A tyrosine in a loop of the target, an M48 family metalloprotease from an Acidobacteriota bacterium, lay between two helical patches, one mainly aliphatic and the other rich in aromatics. A 69-residue minibinder was varied against this site. All structures and effects on binding reported here came from computational prediction, not from experiment.

Target sequence: MLKQITLAAIFALGLPTVIPAQTTRTTETDRALTRLGDLAPDAVRRRLSEMRPQVYQPGPVLLKVIINRKGLTVITGERVERLKAALQPVLAYHDRDGKLPIYLLRSEQPRAFVDYRAALIITTKLMLITSEAELRGIVAHELAHEYLWEERARAFSNRNESLLREIELFCDAVAAITLMEIGDDPAHFGKALERMTYIGITAGNSTRSETKTHPSLDARVKLNRWLCRRLSSAILQKGVG

Starting binder: MTKKERQALEDARILIDFVLSFPFIFLDDEERAKLQSWRRRFNRYAENGEGAPSEKEIEEALEFAERFL

This is the structural model for those sequences.
Amino acid sequence: MLKQITLAAIFALGLPTVIPAQTTRTTETDRALTRLGDLAPDAVRRRLSEMRPQVYQPGPVLLKVIINRKGLTVITGERVERLKAALQPVLAYHDRDGKLPIYLLRSEQPRAFVDYRAALIITTKLMLITSEAELRGIVAHELAHEYLWEERARAFSNRNESLLREIELFCDAVAAITLMEIGDDPAHFGKALERMTYIGITAGNSTRSETKTHPSLDARVKLNRWLCRRLSSAILQKGVG
Amino acid sequence: MTKKERQALEDARILIDFVLSFPFIFLDDEERAKLQSWRRRFNRYAENGEGAPSEKEIEEALEFAERFL
Repeated sequence: MLKQITLAAIFALGLPTVIPAQTTRTTETDRALTRLGDLAPDAVRRRLSEMRPQVYQPGPVLLKVIINRKGLTVITGERVERLKAALQPVLAYHDRDGKLPIYLLRSEQPRAFVDYRAALIITTKLMLITSEAELRGIVAHELAHEYLWEERARAFSNRNESLLREIELFCDAVAAITLMEIGDDPAHFGKALERMTYIGITAGNSTRSETKTHPSLDARVKLNRWLCRRLSSAILQKGVG
Repeated sequence: MTKKERQALEDARILIDFVLSFPFIFLDDEERAKLQSWRRRFNRYAENGEGAPSEKEIEEALEFAERFL
């Protein structure tokens, strides 16, 4: 039996038969946006810089142990170098270029995540099925978890479901802003959310509905569309001078 | 100890420290006590050369800690 990295944690159905608390979508979105404050590019960059944790120094050694013990296959060579080049602008925006190792793992599960604050993990399936802009958006979302790492850990410990969903919406907002700042269309992240959710549903690993840990697809896409309009308007104002 | 056994011991120490400290891993009292006991035993040997653990004990600890990853 082969052990594979699973997508279940990212898009796992939670308790879809549990009727989610109605209305938390707007409140959780508003709280997530409040964390960013002023959405002007310099203001967001400054706020993220204030929130950014130190790089976790022991992480690479730990992750090597985990990879070896789980028997995971790490891809090397030109594929990973192309991946690193495609992700460089996202890592640079978040001050992680050259500071966060990137592992490309062989897996049929399309996943990206920052593991143990130690490395960015990307699977070969995810790389295969996404455009570069979509992948940059997904990675920006995963990098954004570092800004709220301790709060997310406490939310898990306390089973604070609304806060966990709020944190995901914060990461979605950061992803859209990241794409805009590096010259990508922020809408690529919204499309990535839709595509990854549909792929997960087909595989029995995901749902459109709100779960304990993740907002509904509808809430996430609505936030992305709102940000796309908001950020596009800000760009037009800057372009007048 | 052989080179392989020394590496396995070091891997076990690293993994046990992580499982005991990582905020997204929840241990009941028995699981925590078991990991803490292995950590003390393995650290004592690594630091002082006292009480060399067997290969079986090291592998048991590795397998137990892996359950939480």

Each step mutated the template, the best design up to that point. Residues belong to the binder unless identified as the target's.

Step 1 put tyrosine in place of Phe24, leucine in place of Phe26, alanine in place of Glu59 and valine in place of Leu62. The loop phenylalanines had covered the target's Trp149, Arg152, Ala153, Phe156 and Ser157, while Glu59 and Leu62 in helix 3 met its Arg69. The set was predicted to diminish binding. No reliable pose emerged, possibly because both patches were disturbed at once.

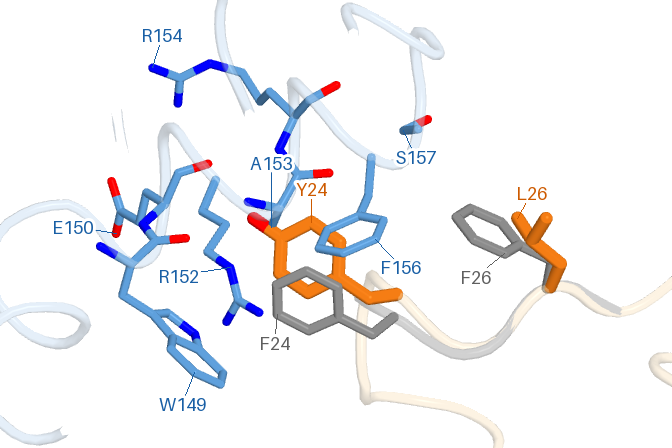
Tyrosine in place of Phe24 and leucine in place of Phe26, overlaid on the template pose near target Trp149 and Phe156, with old side chains gray, new ones orange and target residues blue. These views use one predicted model apiece and draw its polar contacts as dashes; the text follows the consensus of the predictions, so the two can differ.

Step 2 placed lysine at Leu15, which grazed the target's Leu62 and Ile66, and leucine at Phe18, which lay against its Leu62 and Tyr116. The result was a predicted loss, with no dependable placement. Adding charge and removing a ring may both have suited this hydrophobic surface poorly.

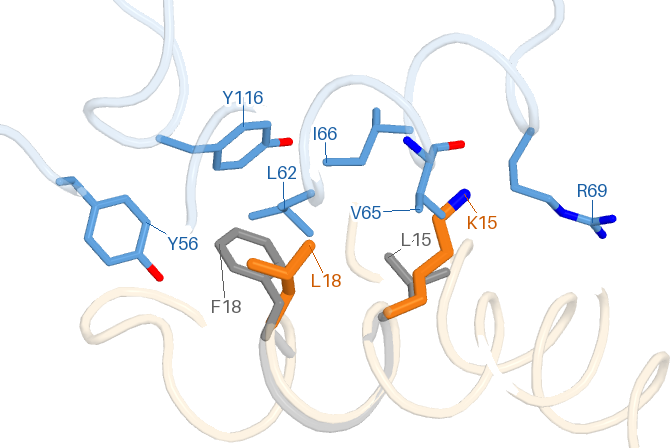
Lysine in place of Leu15 and leucine in place of Phe18, overlaid on the template pose near target Leu62 and Tyr116.

Step 3 introduced tyrosine in place of Phe18 and asparagine in place of Phe22, a loop residue resting on the target's Tyr116 and Trp149. The pair was predicted to boost binding greatly and became the template. Tyr18 kept the ring's packing and added a hydrogen bond to the target's Asp115. The pose shifted: Asn22 and Pro23 lay against the target's Tyr116, Ser21 formed a backbone hydrogen bond with it, and Pro23 replaced Phe24 on the target's Trp149. The new hydroxyl and a less bulky loop may both have helped.

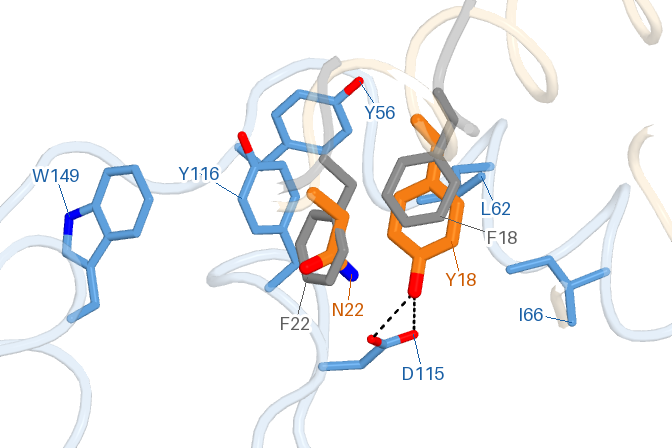
Tyrosine in place of Phe18 and asparagine in place of Phe22, with target Asp115, Tyr116 and Trp149.

In step 4, leucine replaced Asp17, a hydrogen-bond partner of the target's Tyr56, and isoleucine replaced the terminal Leu69, which touched its Ile66 and Lys70. The variant was expected to be a weaker binder. Ile69 preserved those contacts, whereas Leu17 made no stable one, although the lost bond was not tested alone.

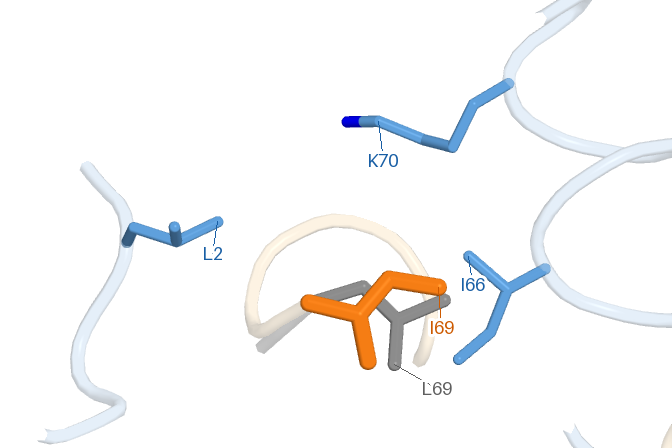
Isoleucine in place of Leu69, with target Ile66 and Lys70.

Step 5 tested leucine in place of Pro23, which contacted the target's Tyr116, Trp149 and Ala153, and methionine in place of Phe24, which contacted its Arg152, Ala153 and Phe156. A large loss was predicted, and the pose was uncertain. Flexible chains probably substituted poorly for rigid rings on this aromatic patch.

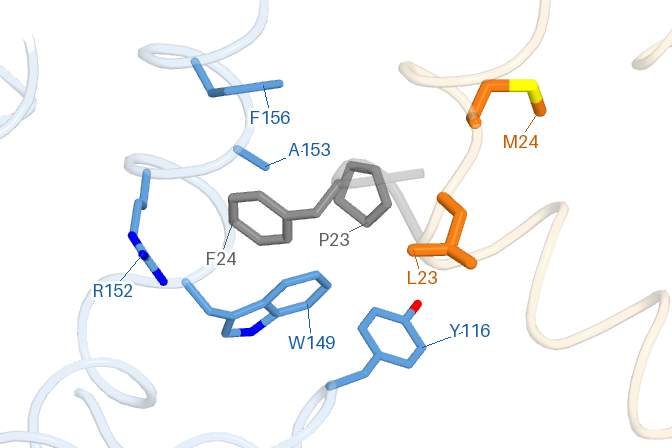
Leucine in place of Pro23 and methionine in place of Phe24, overlaid on the template pose near target Trp149 and Phe156.

Step 6 combined histidine in place of Phe24, lysine in place of Glu59, and methionine in place of both Leu62 and Leu69. Beyond the aromatic patch, the old residues had engaged the target's Ile66, Arg69 and Lys70. The combination was predicted to be strongly deleterious and gave no credible complex. Turning a salt-bridge partner of the target's Arg69 into a positive charge was one plausible cause.

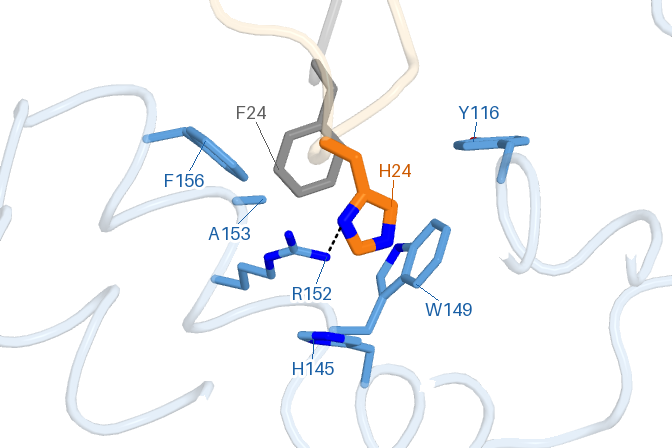
Histidine in place of Phe24, with target Trp149, Arg152 and Phe156.

Step 7 brought phenylalanine in place of Leu35 and proline in place of Glu55, neither previously in stable contact. It also put aspartate in place of Glu66, which paired with the target's Arg69, and isoleucine in place of Leu69, beside its Ile66 and Lys70. This gave a predicted gain and a new template. Asp66 retained the salt bridge, while Ile69 additionally reached the target's Arg69 and bonded backbone to backbone with its Met1. Phe35 and Pro55 stayed off the interface. Added helix 1 packing on the target's Val65 and Ile66 suggested a closer fit, attributable to no single mutation.

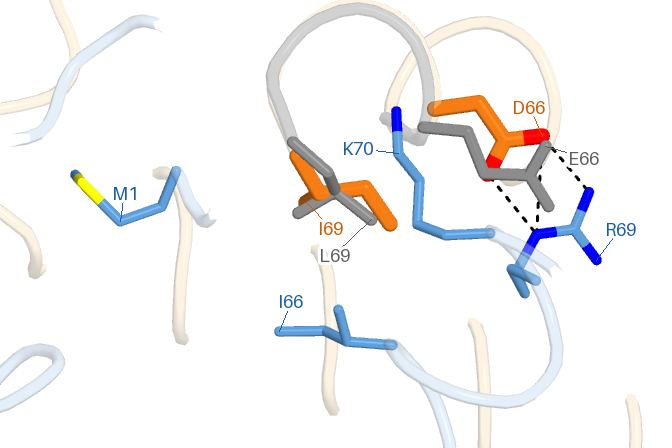
Aspartate in place of Glu66 and isoleucine in place of Leu69, with target Ile66, Arg69 and Lys70.

Step 8 set methionine in place of Asn22, against the target's Tyr116, and tryptophan in place of Leu62, against its Arg69. Binding was predicted to diminish sharply, with no trustworthy pose. Either larger side chain may have crowded the interface.

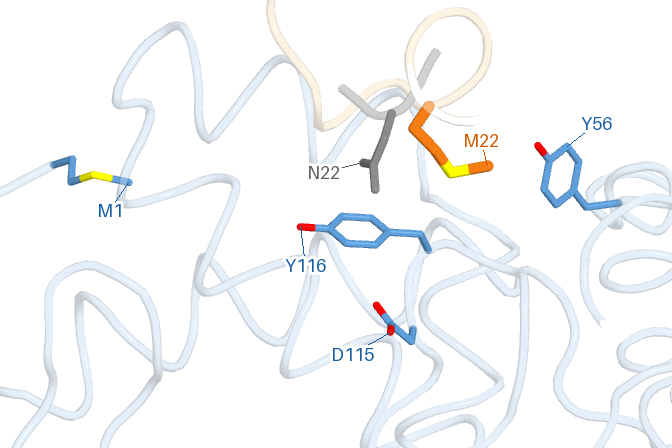
Methionine in place of Asn22, with target Asp115 and Tyr116.

Step 9 paired alanine in place of Ile14, which packed against the target's Val61, Leu62 and Val65, with arginine in place of Asn22, beside its Tyr116. The variant was expected to be a much weaker binder. Arg22 gained a salt bridge to the target's Asp115, but Ala14 only brushed its Leu62. The ion pair apparently could not offset the lost packing, or carried its own cost.

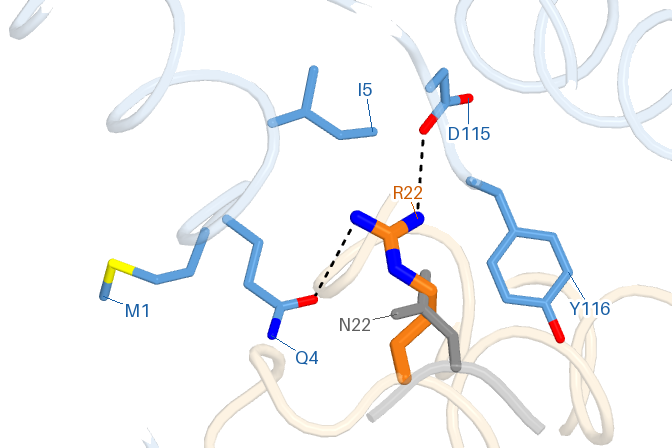
Arginine in place of Asn22, with target Asp115 and Tyr116.

In step 10, tyrosine replaced Leu15, then on the target's Val65, and leucine replaced Tyr18, which bridged its aliphatic helix, Asp115 and Tyr116. The predicted loss was large and the placement unresolved. Leucine could supply neither the ring nor the hydroxyl, although bulk at position 15 may also have mattered.

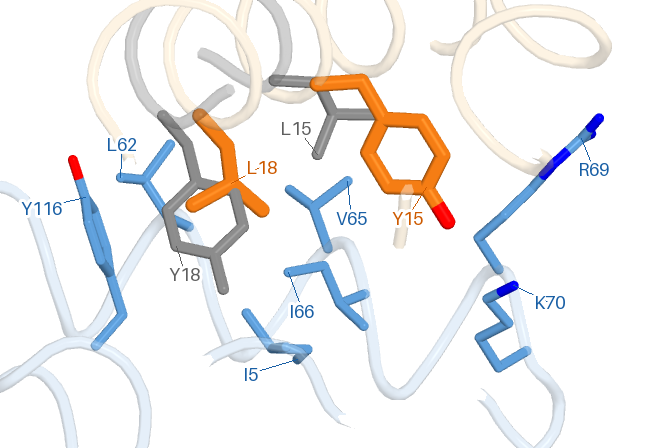
Tyrosine in place of Leu15 and leucine in place of Tyr18, with target Leu62, Val65 and Tyr116.

Step 11 used threonine in place of Ile14, on the target's aliphatic helix, and leucine in place of Asp17, bonded to its Tyr56. The mutations were predicted to be beneficial and entered the template. Thr14, β-branched like isoleucine, still met the target's Val61, Leu62 and Val65. Leu17 only skimmed the target's Tyr56 and Pro58, and Tyr18 left its Ile66. These contacts did not explain the gain, but together with step 4 the result suggested that the effect of Leu17 depended on context.

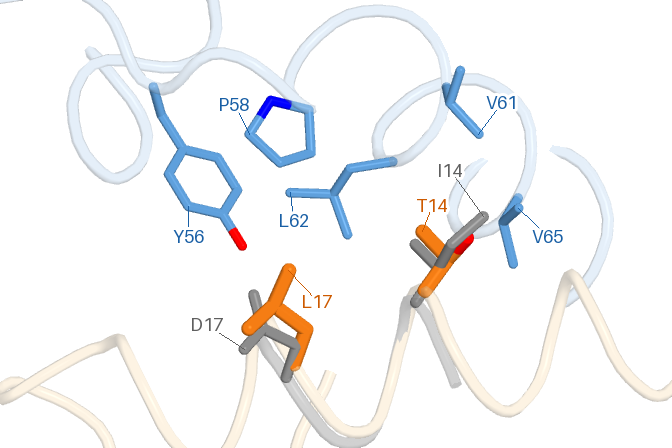
Threonine in place of Ile14 and leucine in place of Asp17, with target Tyr56, Val61 and Val65.

Step 12 put phenylalanine in place of Tyr18, asparagine in place of both Ser21 and Phe24, and leucine in place of Ile25. Tyr18 had hydrogen-bonded to the target's Gln4 and Asp115, Ser21 to its Tyr116; Phe24 covered the aromatic patch and Ile25 grazed the target's N-terminus. A large predicted loss followed. Phe18 still packed but lacked the hydrogen bonds, Asn21 disengaged, and Asn24 and Leu25 made only glancing contact. These losses probably outweighed gains elsewhere, including Phe26 on the target's Phe156.

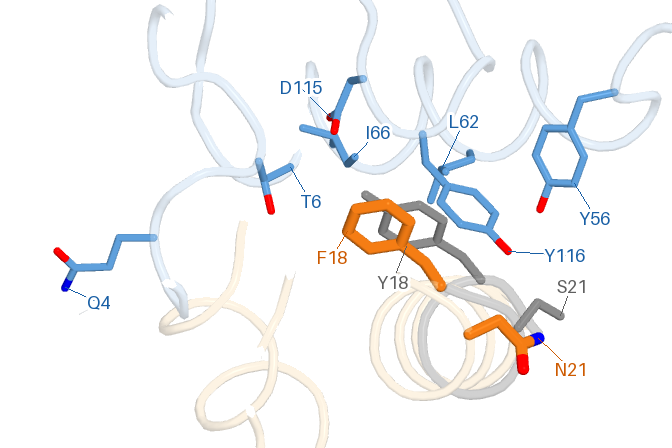
Phenylalanine in place of Tyr18 and asparagine in place of Ser21, with target Gln4, Asp115 and Tyr116.

Step 13 placed tyrosine at both Ile25, marginally touching the target's Lys3 and Gln4, and Leu62, next to its Arg69. This was predicted to be highly deleterious. With no convincing pose, crowding by the rings remained conjecture.

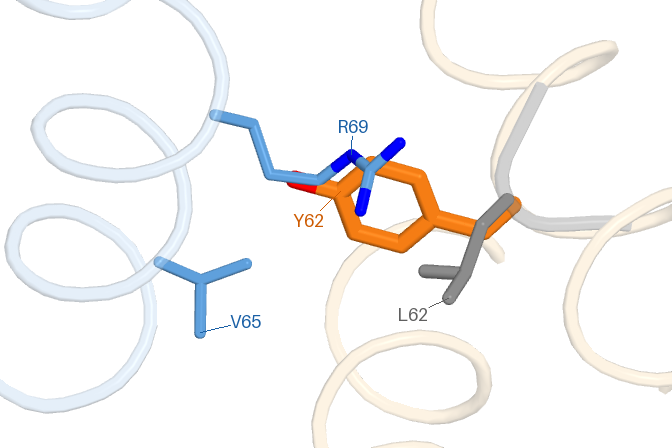
Tyrosine in place of Leu62, overlaid on the template pose near target Val65 and Arg69.

Step 14 tried aspartate in place of Tyr18 and leucine in place of Asn22, both neighbors of the target's Tyr116. A much weaker binder was expected, and its position was indeterminate. Aspartate removed the ring and may have been repelled by the target's Asp115.

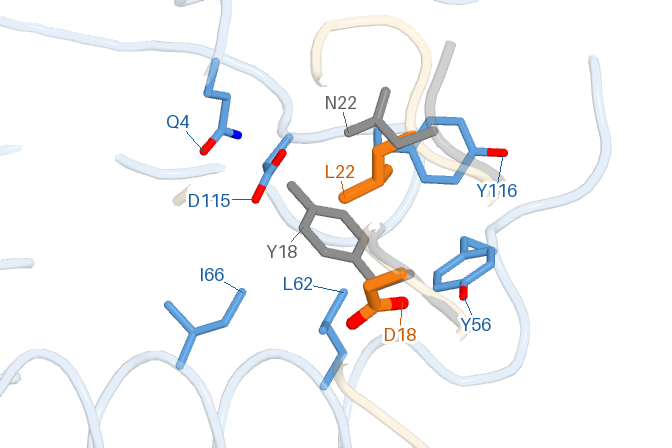
Aspartate in place of Tyr18 and leucine in place of Asn22, overlaid on the template pose near target Asp115 and Tyr116.

Step 15 introduced tryptophan in place of Asp11, valine in place of Pro23, histidine in place of Leu62 and serine in place of Arg67. These had touched the target's Val65, aromatic patch, Arg69 and, faintly, Lys3, respectively. The set was predicted to diminish binding severely and yielded no reliable pose. As in step 5, losing proline may have loosened the loop.

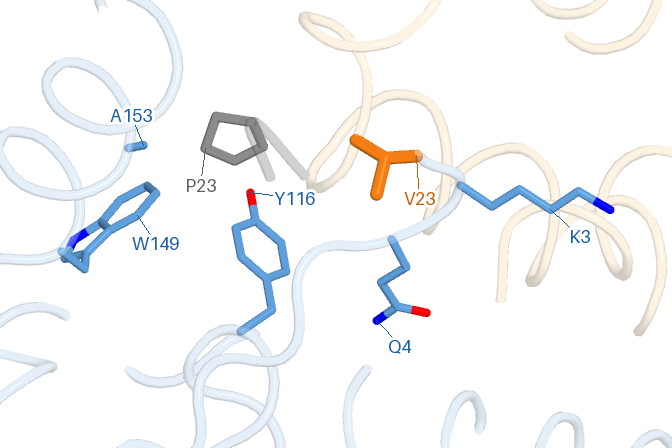
Valine in place of Pro23, overlaid on the template pose near target Tyr116, Trp149 and Ala153.

Step 16 put phenylalanine in place of Leu15, isoleucine in place of Phe24, valine in place of Ile25 and tryptophan in place of Glu31. Leu15 had met the target's Val65 and Phe24 its aromatic patch; the others contributed little or no contact. The outcome was a steep predicted loss without a settled pose, again consistent with a preference for phenylalanine at position 24.

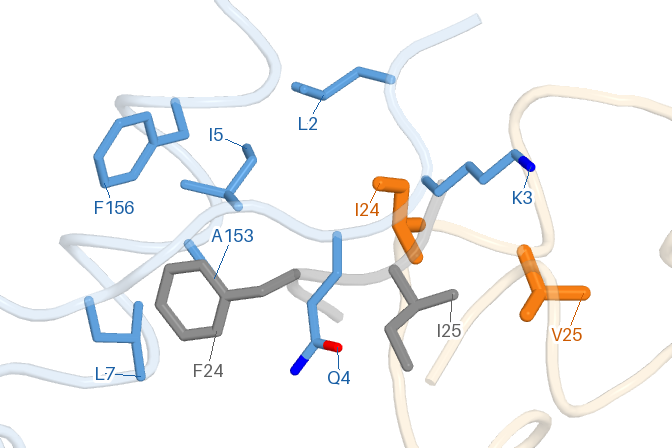
Isoleucine in place of Phe24 and valine in place of Ile25, overlaid on the template pose near target Lys3, Ala153 and Phe156.

In step 17, valine replaced Leu62, beside the target's Arg69, and leucine replaced Arg67, which brushed its Lys3. The pair was predicted to be strongly deleterious, leaving the pose in doubt. Since larger replacements had also accompanied losses, position 62 may have needed leucine's particular shape.

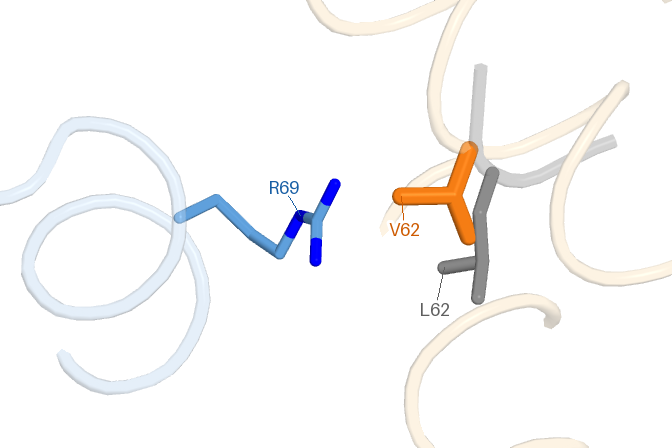
Valine in place of Leu62, with target Arg69.

Step 18 tested glutamine in place of Leu15, on the target's Val65, and glutamate in place of Asp66, paired with its Arg69. Binding was predicted to diminish greatly. Gln15 touched the target's Leu62 and Val65, and the salt bridge survived, but the pose moved. Despite new contacts elsewhere, Thr14 left the target's Val61 and Leu62, and Ile69 left its Ile66, suggesting a poorer hydrophobic fit.

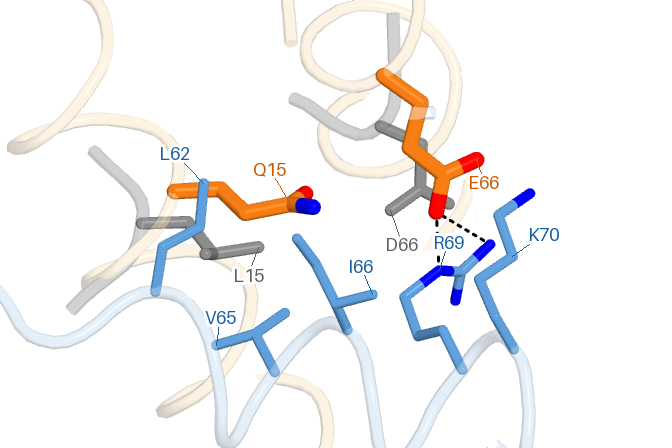
Glutamine in place of Leu15 and glutamate in place of Asp66, with target Val65 and Arg69.

The best design came from step 11 and carried the mutations of steps 3, 7 and 11. It was expected to be a far stronger binder than the start, and its interface was predicted with confidence.

Final binder: MTKKERQALEDARTLILYVLSNPFIFLDDEERAKFQSWRRRFNRYAENGEGAPSPKEIEEALEFADRFI

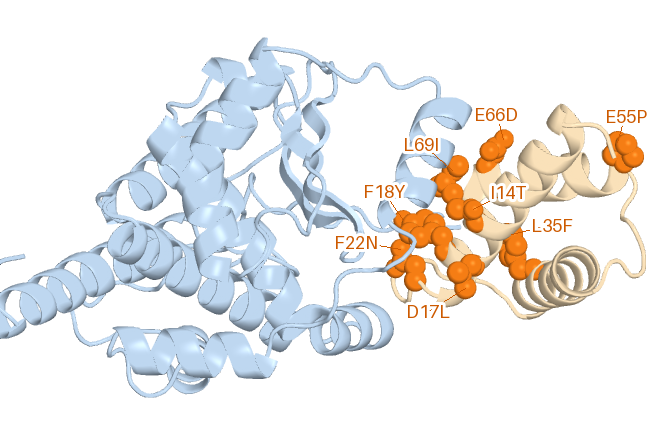
The final complex, with the target pale blue, the binder pale orange and side chains differing from the start as orange spheres.

The predictions favored tyrosine at position 18, whose ring packed on the target's Leu62 and Tyr116 and which hydrogen-bonded to its Gln4 and Asp115. Ser21 and a compact, polar Asn22 suited the target's Tyr116, followed by rigid Pro23 and aromatic Phe24 over its Trp149-to-Phe156 patch. The target's aliphatic helix was best met by β-branched Thr14 and hydrophobic Leu15, with Asp11 alongside. Its Arg69 favored Leu62 and an acidic residue at 66, while Ile69 covered its Ile66 and Lys70. Because mutations always came in groups, individual preferences remained inferences. The predictions argued against alanine at 14, polar or aromatic residues at 15, long or bulky side chains at 22, and replacing Tyr18, Pro23, Phe24 or Leu62.